# Fitting a Helical Minibinder to a Cofactor Biosynthesis Domain

A cysteine in one of the target's loops marks this site, and both helices of the starting 66-residue minibinder reach it. The target is a dinitrogenase iron-molybdenum cofactor biosynthesis domain-containing protein from Thermodesulfobacteriota. Every structure and every effect on binding here is computed, not measured.

Target sequence: MNIAIAVDGDSMESTVAEQFELCRNLLIVNAETMGVTTIPNAEKSLDLAGQKLAESVLQYDCEAVITCLIRPTAFELIAGACVTRFLGKGLDATTAMELMHSNRLELIRDANGGQSCGGAHHHH

Starting binder: VARRRRRRRRRREFALRYLERQLAPLPPLLERAARSGDPDDWRQARRLIDVIEDLLRNMAYDIRRQ

Each trial makes substitutions in the incumbent, the best design so far, and is judged against it.

## Trial 1

What verdict would you give Y18E/D54S for binding the target?

Prediction: Unfavourable; binding goes down. In the binder's first helix, Y18 rests on target F86 and N103 and hydrogen-bonds to the backbone of R104 and L105. In its second, D54 forms a salt bridge with target R109. The variant has no reliable pose, plausibly because it gives up both the ring and the charge pair.

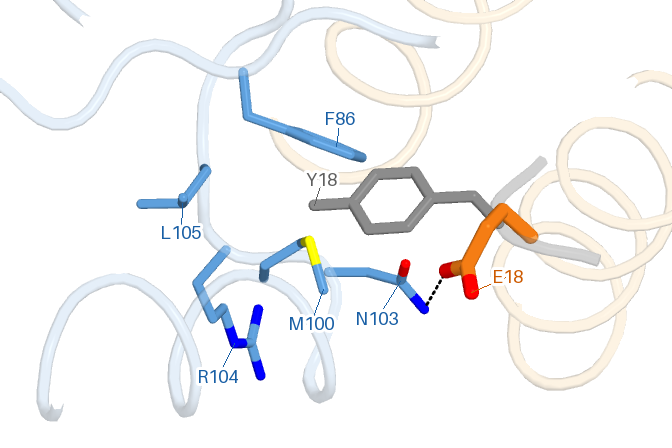
Y18E near target F86, N103, R104 and L105, with the old side chain gray, the new one orange and target residues blue. Throughout, dashed lines are the polar contacts of just the one model drawn; the description keeps to bonds found in a majority of the models.

## Trial 2

Is R7K/N58Q/R65H an improvement over the incumbent?

Prediction: Yes, a large improvement, and it becomes the incumbent. Binder N58 hydrogen-bonds to target R85; the longer Q58 reaches the backbone of both R85 and I108. Binder K7 keeps the salt bridge to target D61, while H65 gives up the one to target E76. Glutamine's reach may explain the gain, though no substitution is tested alone.

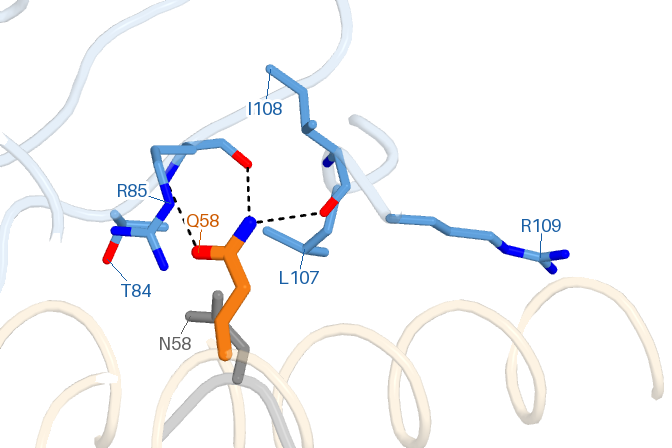
N58Q beside target R85, L107 and I108.

## Trial 3

Does R11F/A15L make the binder less effective?

Prediction: Yes, far less effective. Binder R11 lies against target E63, C82 and V83 and hydrogen-bonds to the backbone of C62 and A81, which a phenylalanine side chain cannot do. Leucine adds bulk where binder A15 only grazes target T84. No dependable pose emerges.

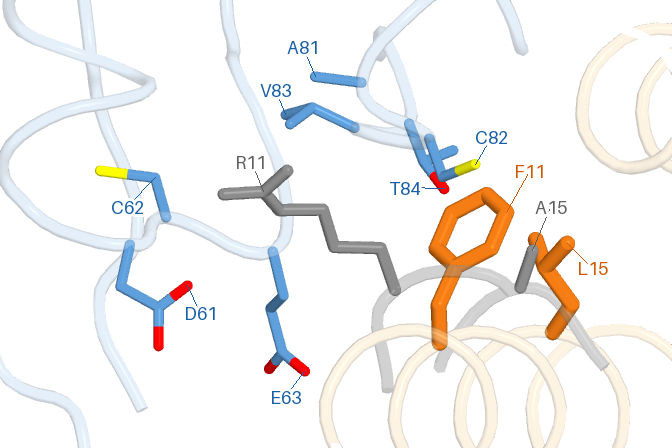
R11F/A15L near target C62, E63, A81 and T84.

## Trial 4

Does R11K/A15D/Y18Q reduce binding to the target?

Prediction: Yes, sharply, and the placement becomes uncertain. Lysine keeps binder R11's charge but lacks the branched tip that can bridge backbone oxygens. Binder D15 brings a charge near target T84, and Q18 removes the ring from target F86. Any of these could be responsible.

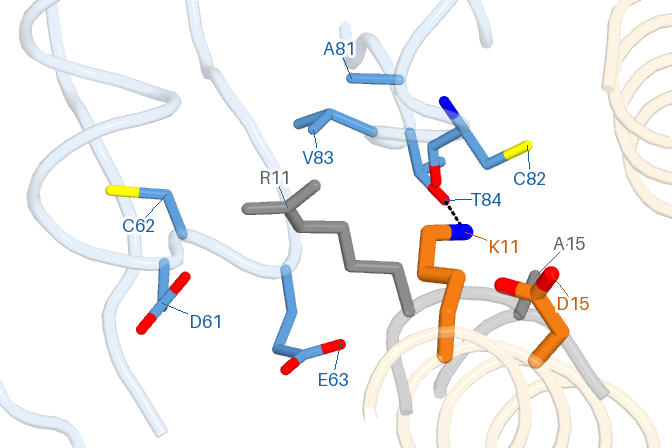
R11K/A15D near target C62, E63, A81 and T84.

## Trial 5

With Y61W/Q66N in the binder, would the complex be more or less stable?

Prediction: Much less stable. Binder Y61 sits on a target helix at F75, E76 and A79 and hydrogen-bonds to E76. Tryptophan is bulkier and has no hydroxyl, so it may fit poorly. Asparagine shortens the binder's terminal Q66, which touches target C82. The variant cannot be placed with confidence.

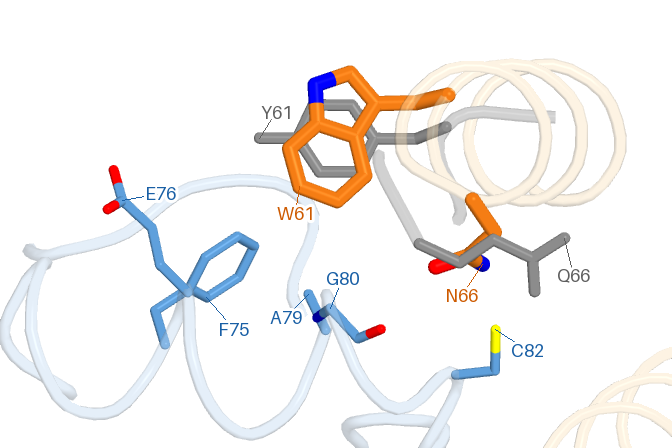
Y61W/Q66N near target F75, E76, A79 and C82.

## Trial 6

How would you rate Y18E/Q22L/D50N for binding?

Prediction: Very unfavourable; binding drops steeply. Glutamate again puts a charge where binder Y18 covers target F86 and M100. Leucine cannot make binder Q22's hydrogen bond to the target's N103 backbone, and binder D50 has no lasting contact to lose. With no reliable pose here either, suspicion falls on the recurring Y18E.

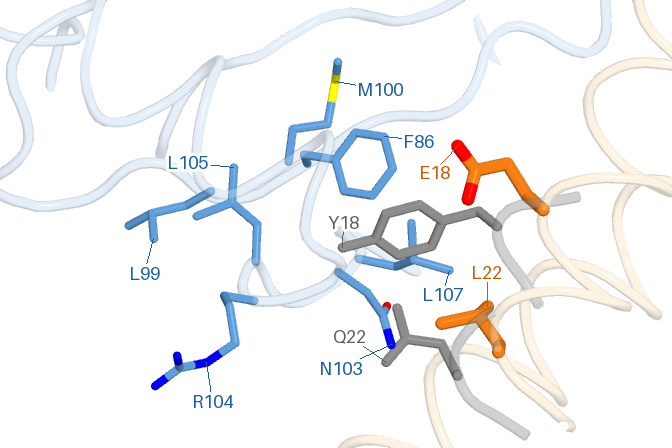
Y18E/Q22L near target F86, M100 and N103.

## Trial 7

Is R8K/D62M an improvement over the incumbent?

Prediction: No, a large step backward. Binder R8 leans on target A81 and C82. Binder D62 touches target A79 and C82 and pairs with R85, a salt bridge that methionine cannot form. That seems the likelier cause, but there is no trustworthy pose to check.

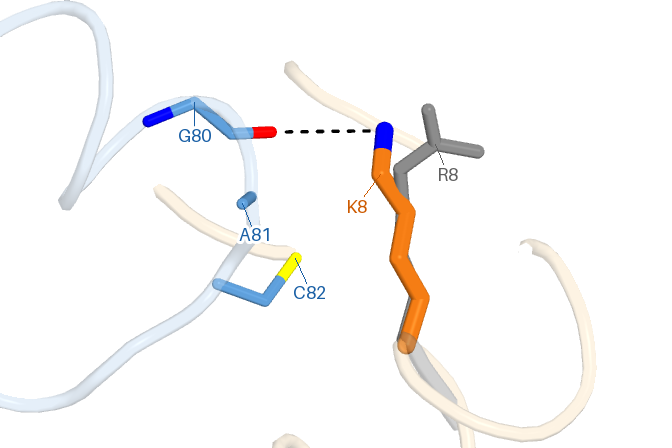
R8K beside target G80, A81 and C82.

## Trial 8

Does K7A/Q58S/Y61F leave the binder less effective?

Prediction: Yes, much less effective. Binder A7 loses the salt bridge to target D61. The short S58 hydrogen-bonds to target R85 but no longer reaches the I108 backbone. Binder F61 still covers target F75 and A79, without a hydroxyl for E76. Since the ring stays in contact, the lost polar links probably matter.

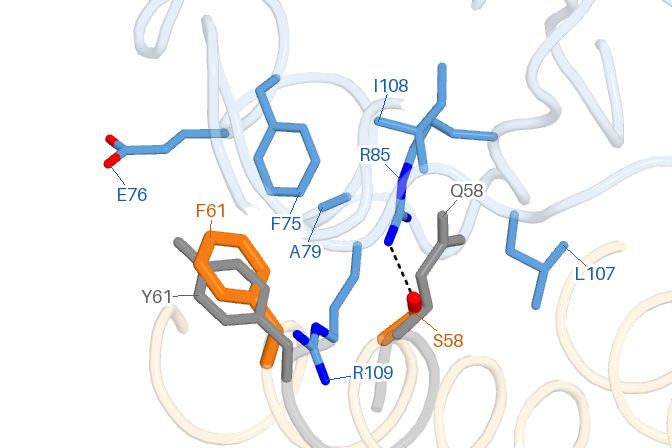
Y61F/Q58S beside target F75, E76, R85 and I108.

## Trial 9

Does K7Y/R11Y/Q22S reduce binding?

Prediction: Yes, it reduces it. Neither new tyrosine holds a steady contact, so the binder's links from these positions to target D61, C62 and A81 vanish. Binder S22 hydrogen-bonds to target N103, but Y18 loses its backbone bonds. Binder R12 picks up salt bridges to target D61 and E63, apparently too little compensation.

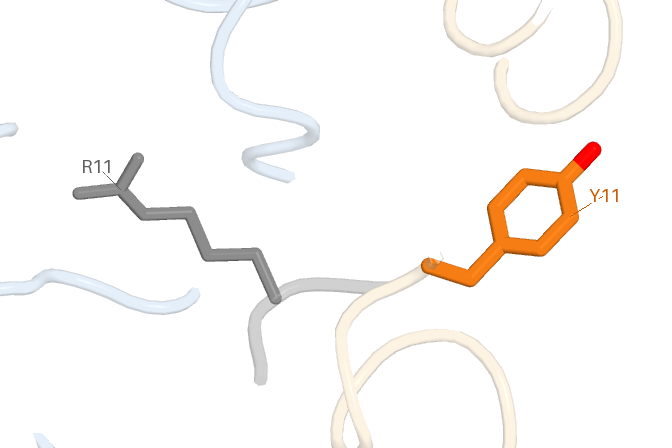
R11Y, with the old binder laid onto the new pose and no target residue close enough to draw.

## Trial 10

Would Y61N/D62E make the complex more or less stable?

Prediction: Far less stable, with no convincing pose. Asparagine removes the binder's ring from target F75 and A79. Glutamate preserves binder D62's charge, but its extra length may misalign the salt bridge to target R85.

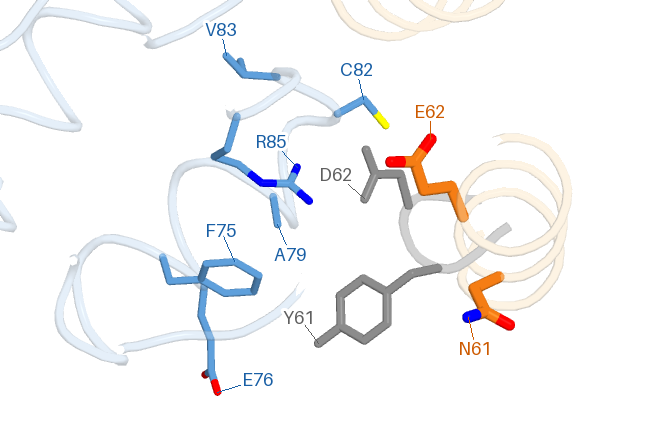
D62E/Y61N near target F75, A79 and R85.

## Trial 11

What is your verdict on F14P/D54Y/L55I?

Prediction: Strongly unfavourable; binding falls. Binder F14 nestles among target M1, I3, E63, A64, T84 and F86. Proline removes that ring and tends to break helices. Binder Y54 cannot keep the salt bridge to target R109, and I55 reshapes the side chain facing target L107. The pose is uncertain, and the causes cannot be separated.

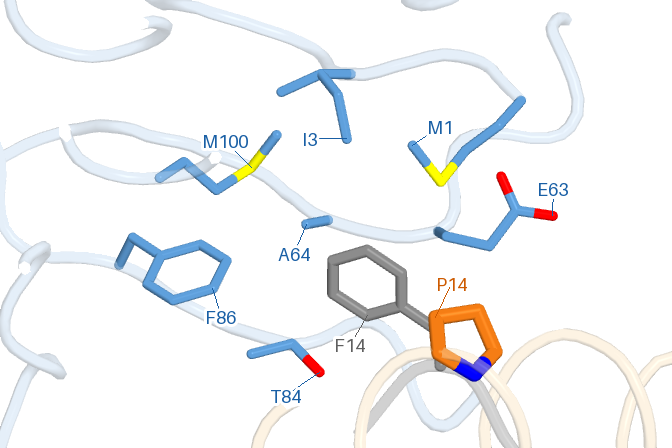
F14P, with the variant laid onto the earlier design's pose, near target I3, T84 and F86.

## Trial 12

Does Q22A/R47K improve on the incumbent?

Prediction: Yes, an improvement, and it is carried forward. Binder A22 gives up the hydrogen bond to the target's N103 backbone. Binder R47 only brushes target E106, and K47 has no persistent partner. The contacts do not explain the gain, although alanine's preference for helices may help.

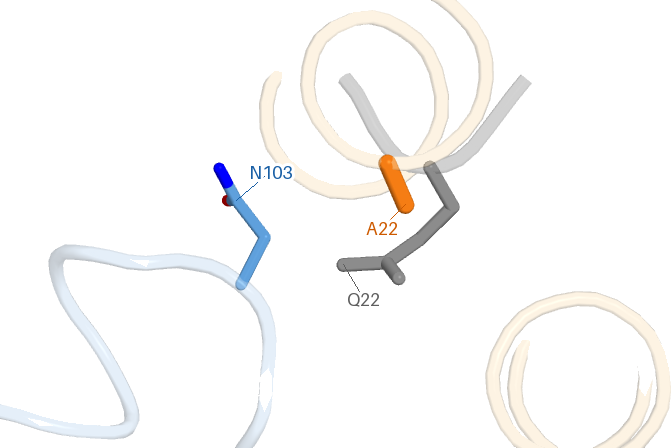
Q22A beside target N103.

## Trial 13

Does V51I/R57Y/Q66A render the binder less effective?

Prediction: No; about equally effective, so the incumbent stays. The larger binder I51 reaches target R104 and L105. Binder Y57 replaces a positive charge near target R109 with a ring that packs against it and hydrogen-bonds to D110. However, binder R8 and A66 lose touch with target C82, and binder Y61 loses its bond to target E76. Gains and losses may cancel.

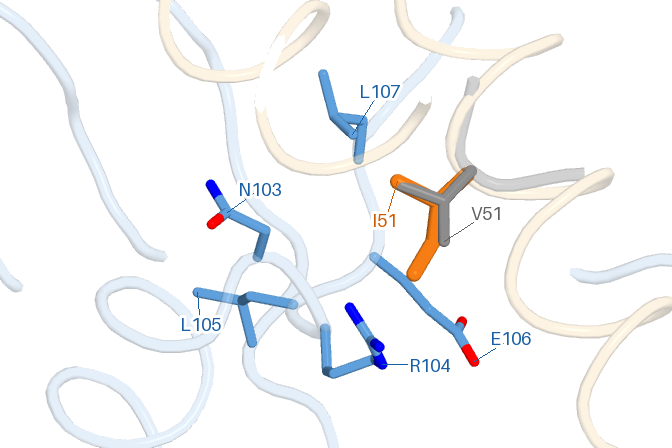
V51I beside target R104, L105 and L107.

## Trial 14

Does R11Q/H65F reduce binding to the target?

Prediction: Yes, greatly, and no reliable pose remains. Glutamine can donate hydrogen bonds, but it is neutral and shorter than binder R11, so it may not span the target's C62 and A81 backbone. Binder H65 hardly meets target G80, making R11Q the likelier cause, though the new F65 could contribute.

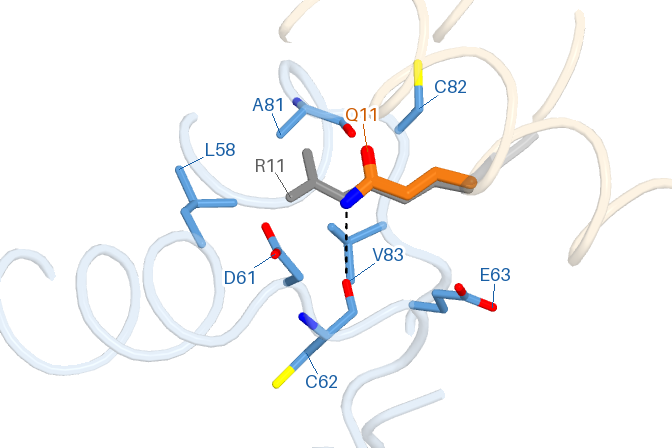
R11Q near target C62, E63 and A81.

## Trial 15

If R12L/V51I/R57Y went into the binder, would the complex be more or less stable?

Prediction: More stable, and this becomes the incumbent. Binder L12 keeps the contact with target C82, I51 meets target R104, and Y57 again lies on target R109 and bonds to D110. Binder Q66 now hydrogen-bonds to the target's G80 backbone. The difference from trial 13 could come from adding L12, keeping Q66, or both.

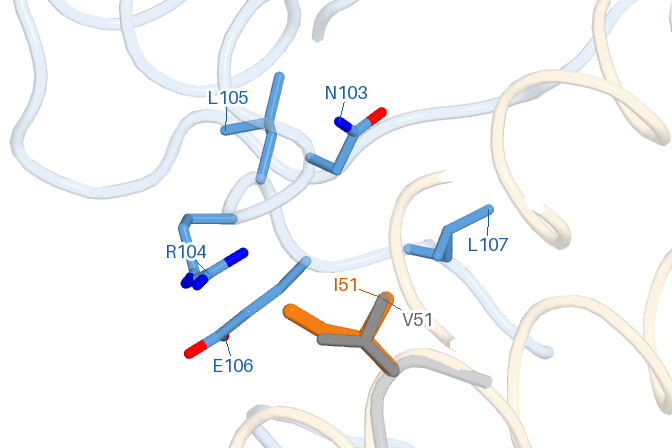
V51I near target R104, L105 and E106.

## Trial 16

What verdict would you give A15E/D50S/Q58L?

Prediction: Unfavourable; binding goes down. Binder E15 gains a hydrogen bond to target T84, while S50 loses contact with target H121. Binder L58 packs against target T84, R85 and L107 but cannot bond to the R85 and I108 backbone. Nonpolar packing seems an incomplete replacement for glutamine's amide.

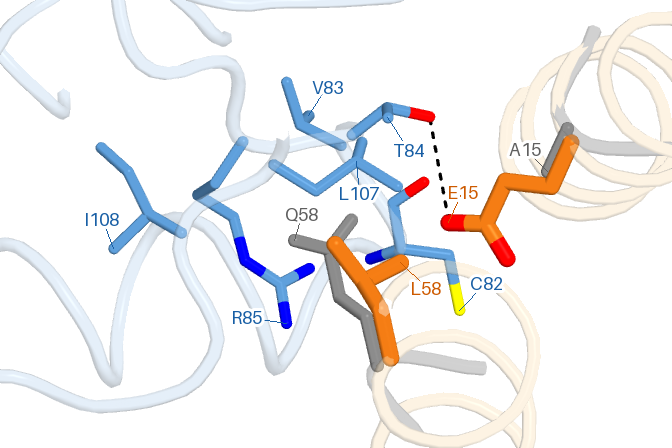
Q58L/A15E beside target T84, R85 and I108.

## Trial 17

Is P25T/Q58K an improvement over the incumbent?

Prediction: No, a long step backward. Binder K58 abandons the target's R85 and I108 backbone for E63 and T84. The pose shifts, and binder R11 loses its bond to target C62. Binder position 25 has little contact before or after, so the lysine's new salt bridge to target E63 may be pulling the binder out of register.

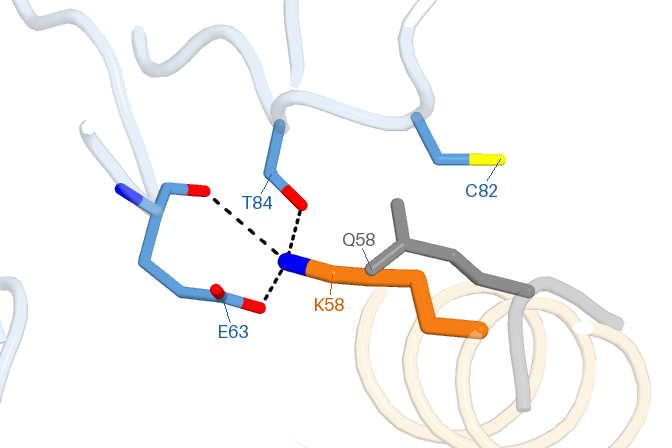
Q58K, with the old binder laid onto the new pose, near target E63, C82 and T84.

## Trial 18

Does Y18F/I51L/E53P make the binder less effective?

Prediction: Yes, far less effective. Binder F18 still covers target F86, M100 and N103 but loses the backbone bonds to R104 and L105. Binder L51 keeps target R104 and adds E106. Proline replaces E53, which scarcely touches the target, inside the binder's second helix. The missing hydroxyl, a strained helix or both could be to blame.

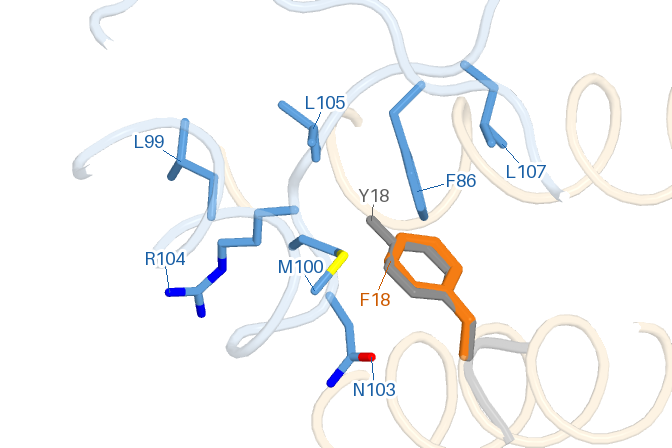
Y18F beside target F86, M100, R104 and L105.

## Trial 19

Does F14I/R46T/E53P reduce binding?

Prediction: Yes, severely, leaving the pose in doubt. Isoleucine is nonpolar but may not fill binder F14's space among target I3, A64 and F86. Binder R46 only skims target H123, but threonine there and proline at 53 both suit a helix poorly, so the loss cannot be pinned on F14I.

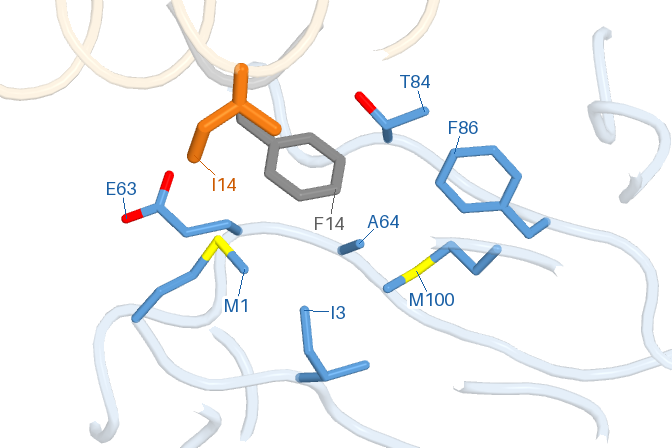
F14I near target I3, A64, T84 and F86.

## The best design

The best design comes from trial 15 and carries R7K/R12L/Q22A/R47K/V51I/R57Y/N58Q/R65H. It is predicted to bind far better than the start, with a confidently modelled interface.

Final binder: VARRRRKRRRRLEFALRYLERALAPLPPLLERAARSGDPDDWRQARKLIDIIEDLLYQMAYDIRHQ

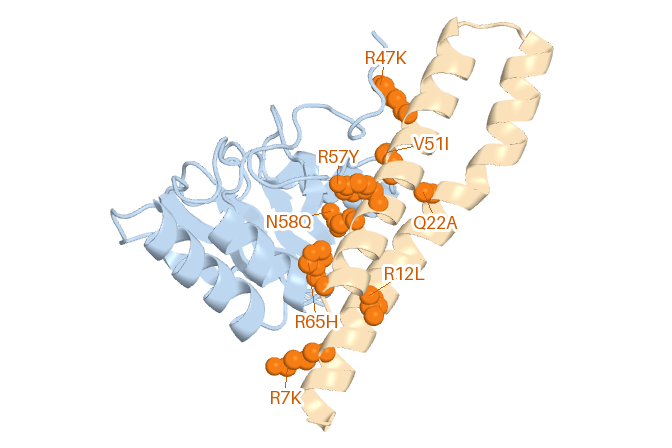
The final complex, with the target pale blue, the binder pale orange and side chains that differ from the start as orange spheres.

## What this target wants

Because substitutions come in groups, the preferences at single positions are inferences.

On the binder's first helix, the predictions favor arginine at 11 for the target's C62 and A81 backbone, and phenylalanine at 14 for the patch around target I3 and F86. They favor tyrosine at 18, with its ring on target F86 and its hydroxyl available to the R104 and L105 backbone. A positive residue at 7 complements target D61, while leucine at 12 and alanine at 22 are accepted.

On the second helix, they favor glutamine at 58 for the target's R85 and I108 backbone, and tyrosine at 61 for target F75, E76 and A79. Aspartates at 54 and 62 pair with target R109 and R85. Isoleucine at 51, leucine at 55, tyrosine at 57 and the terminal glutamine complete the modelled interface.

The predictions argue against new prolines within the helices and against trading backbone hydrogen bonds at 11, 18 or 58 for packing or charge. Even close replacements, such as R11K, Y18F, Y61F and D62E, appear only in variants predicted to bind much worse.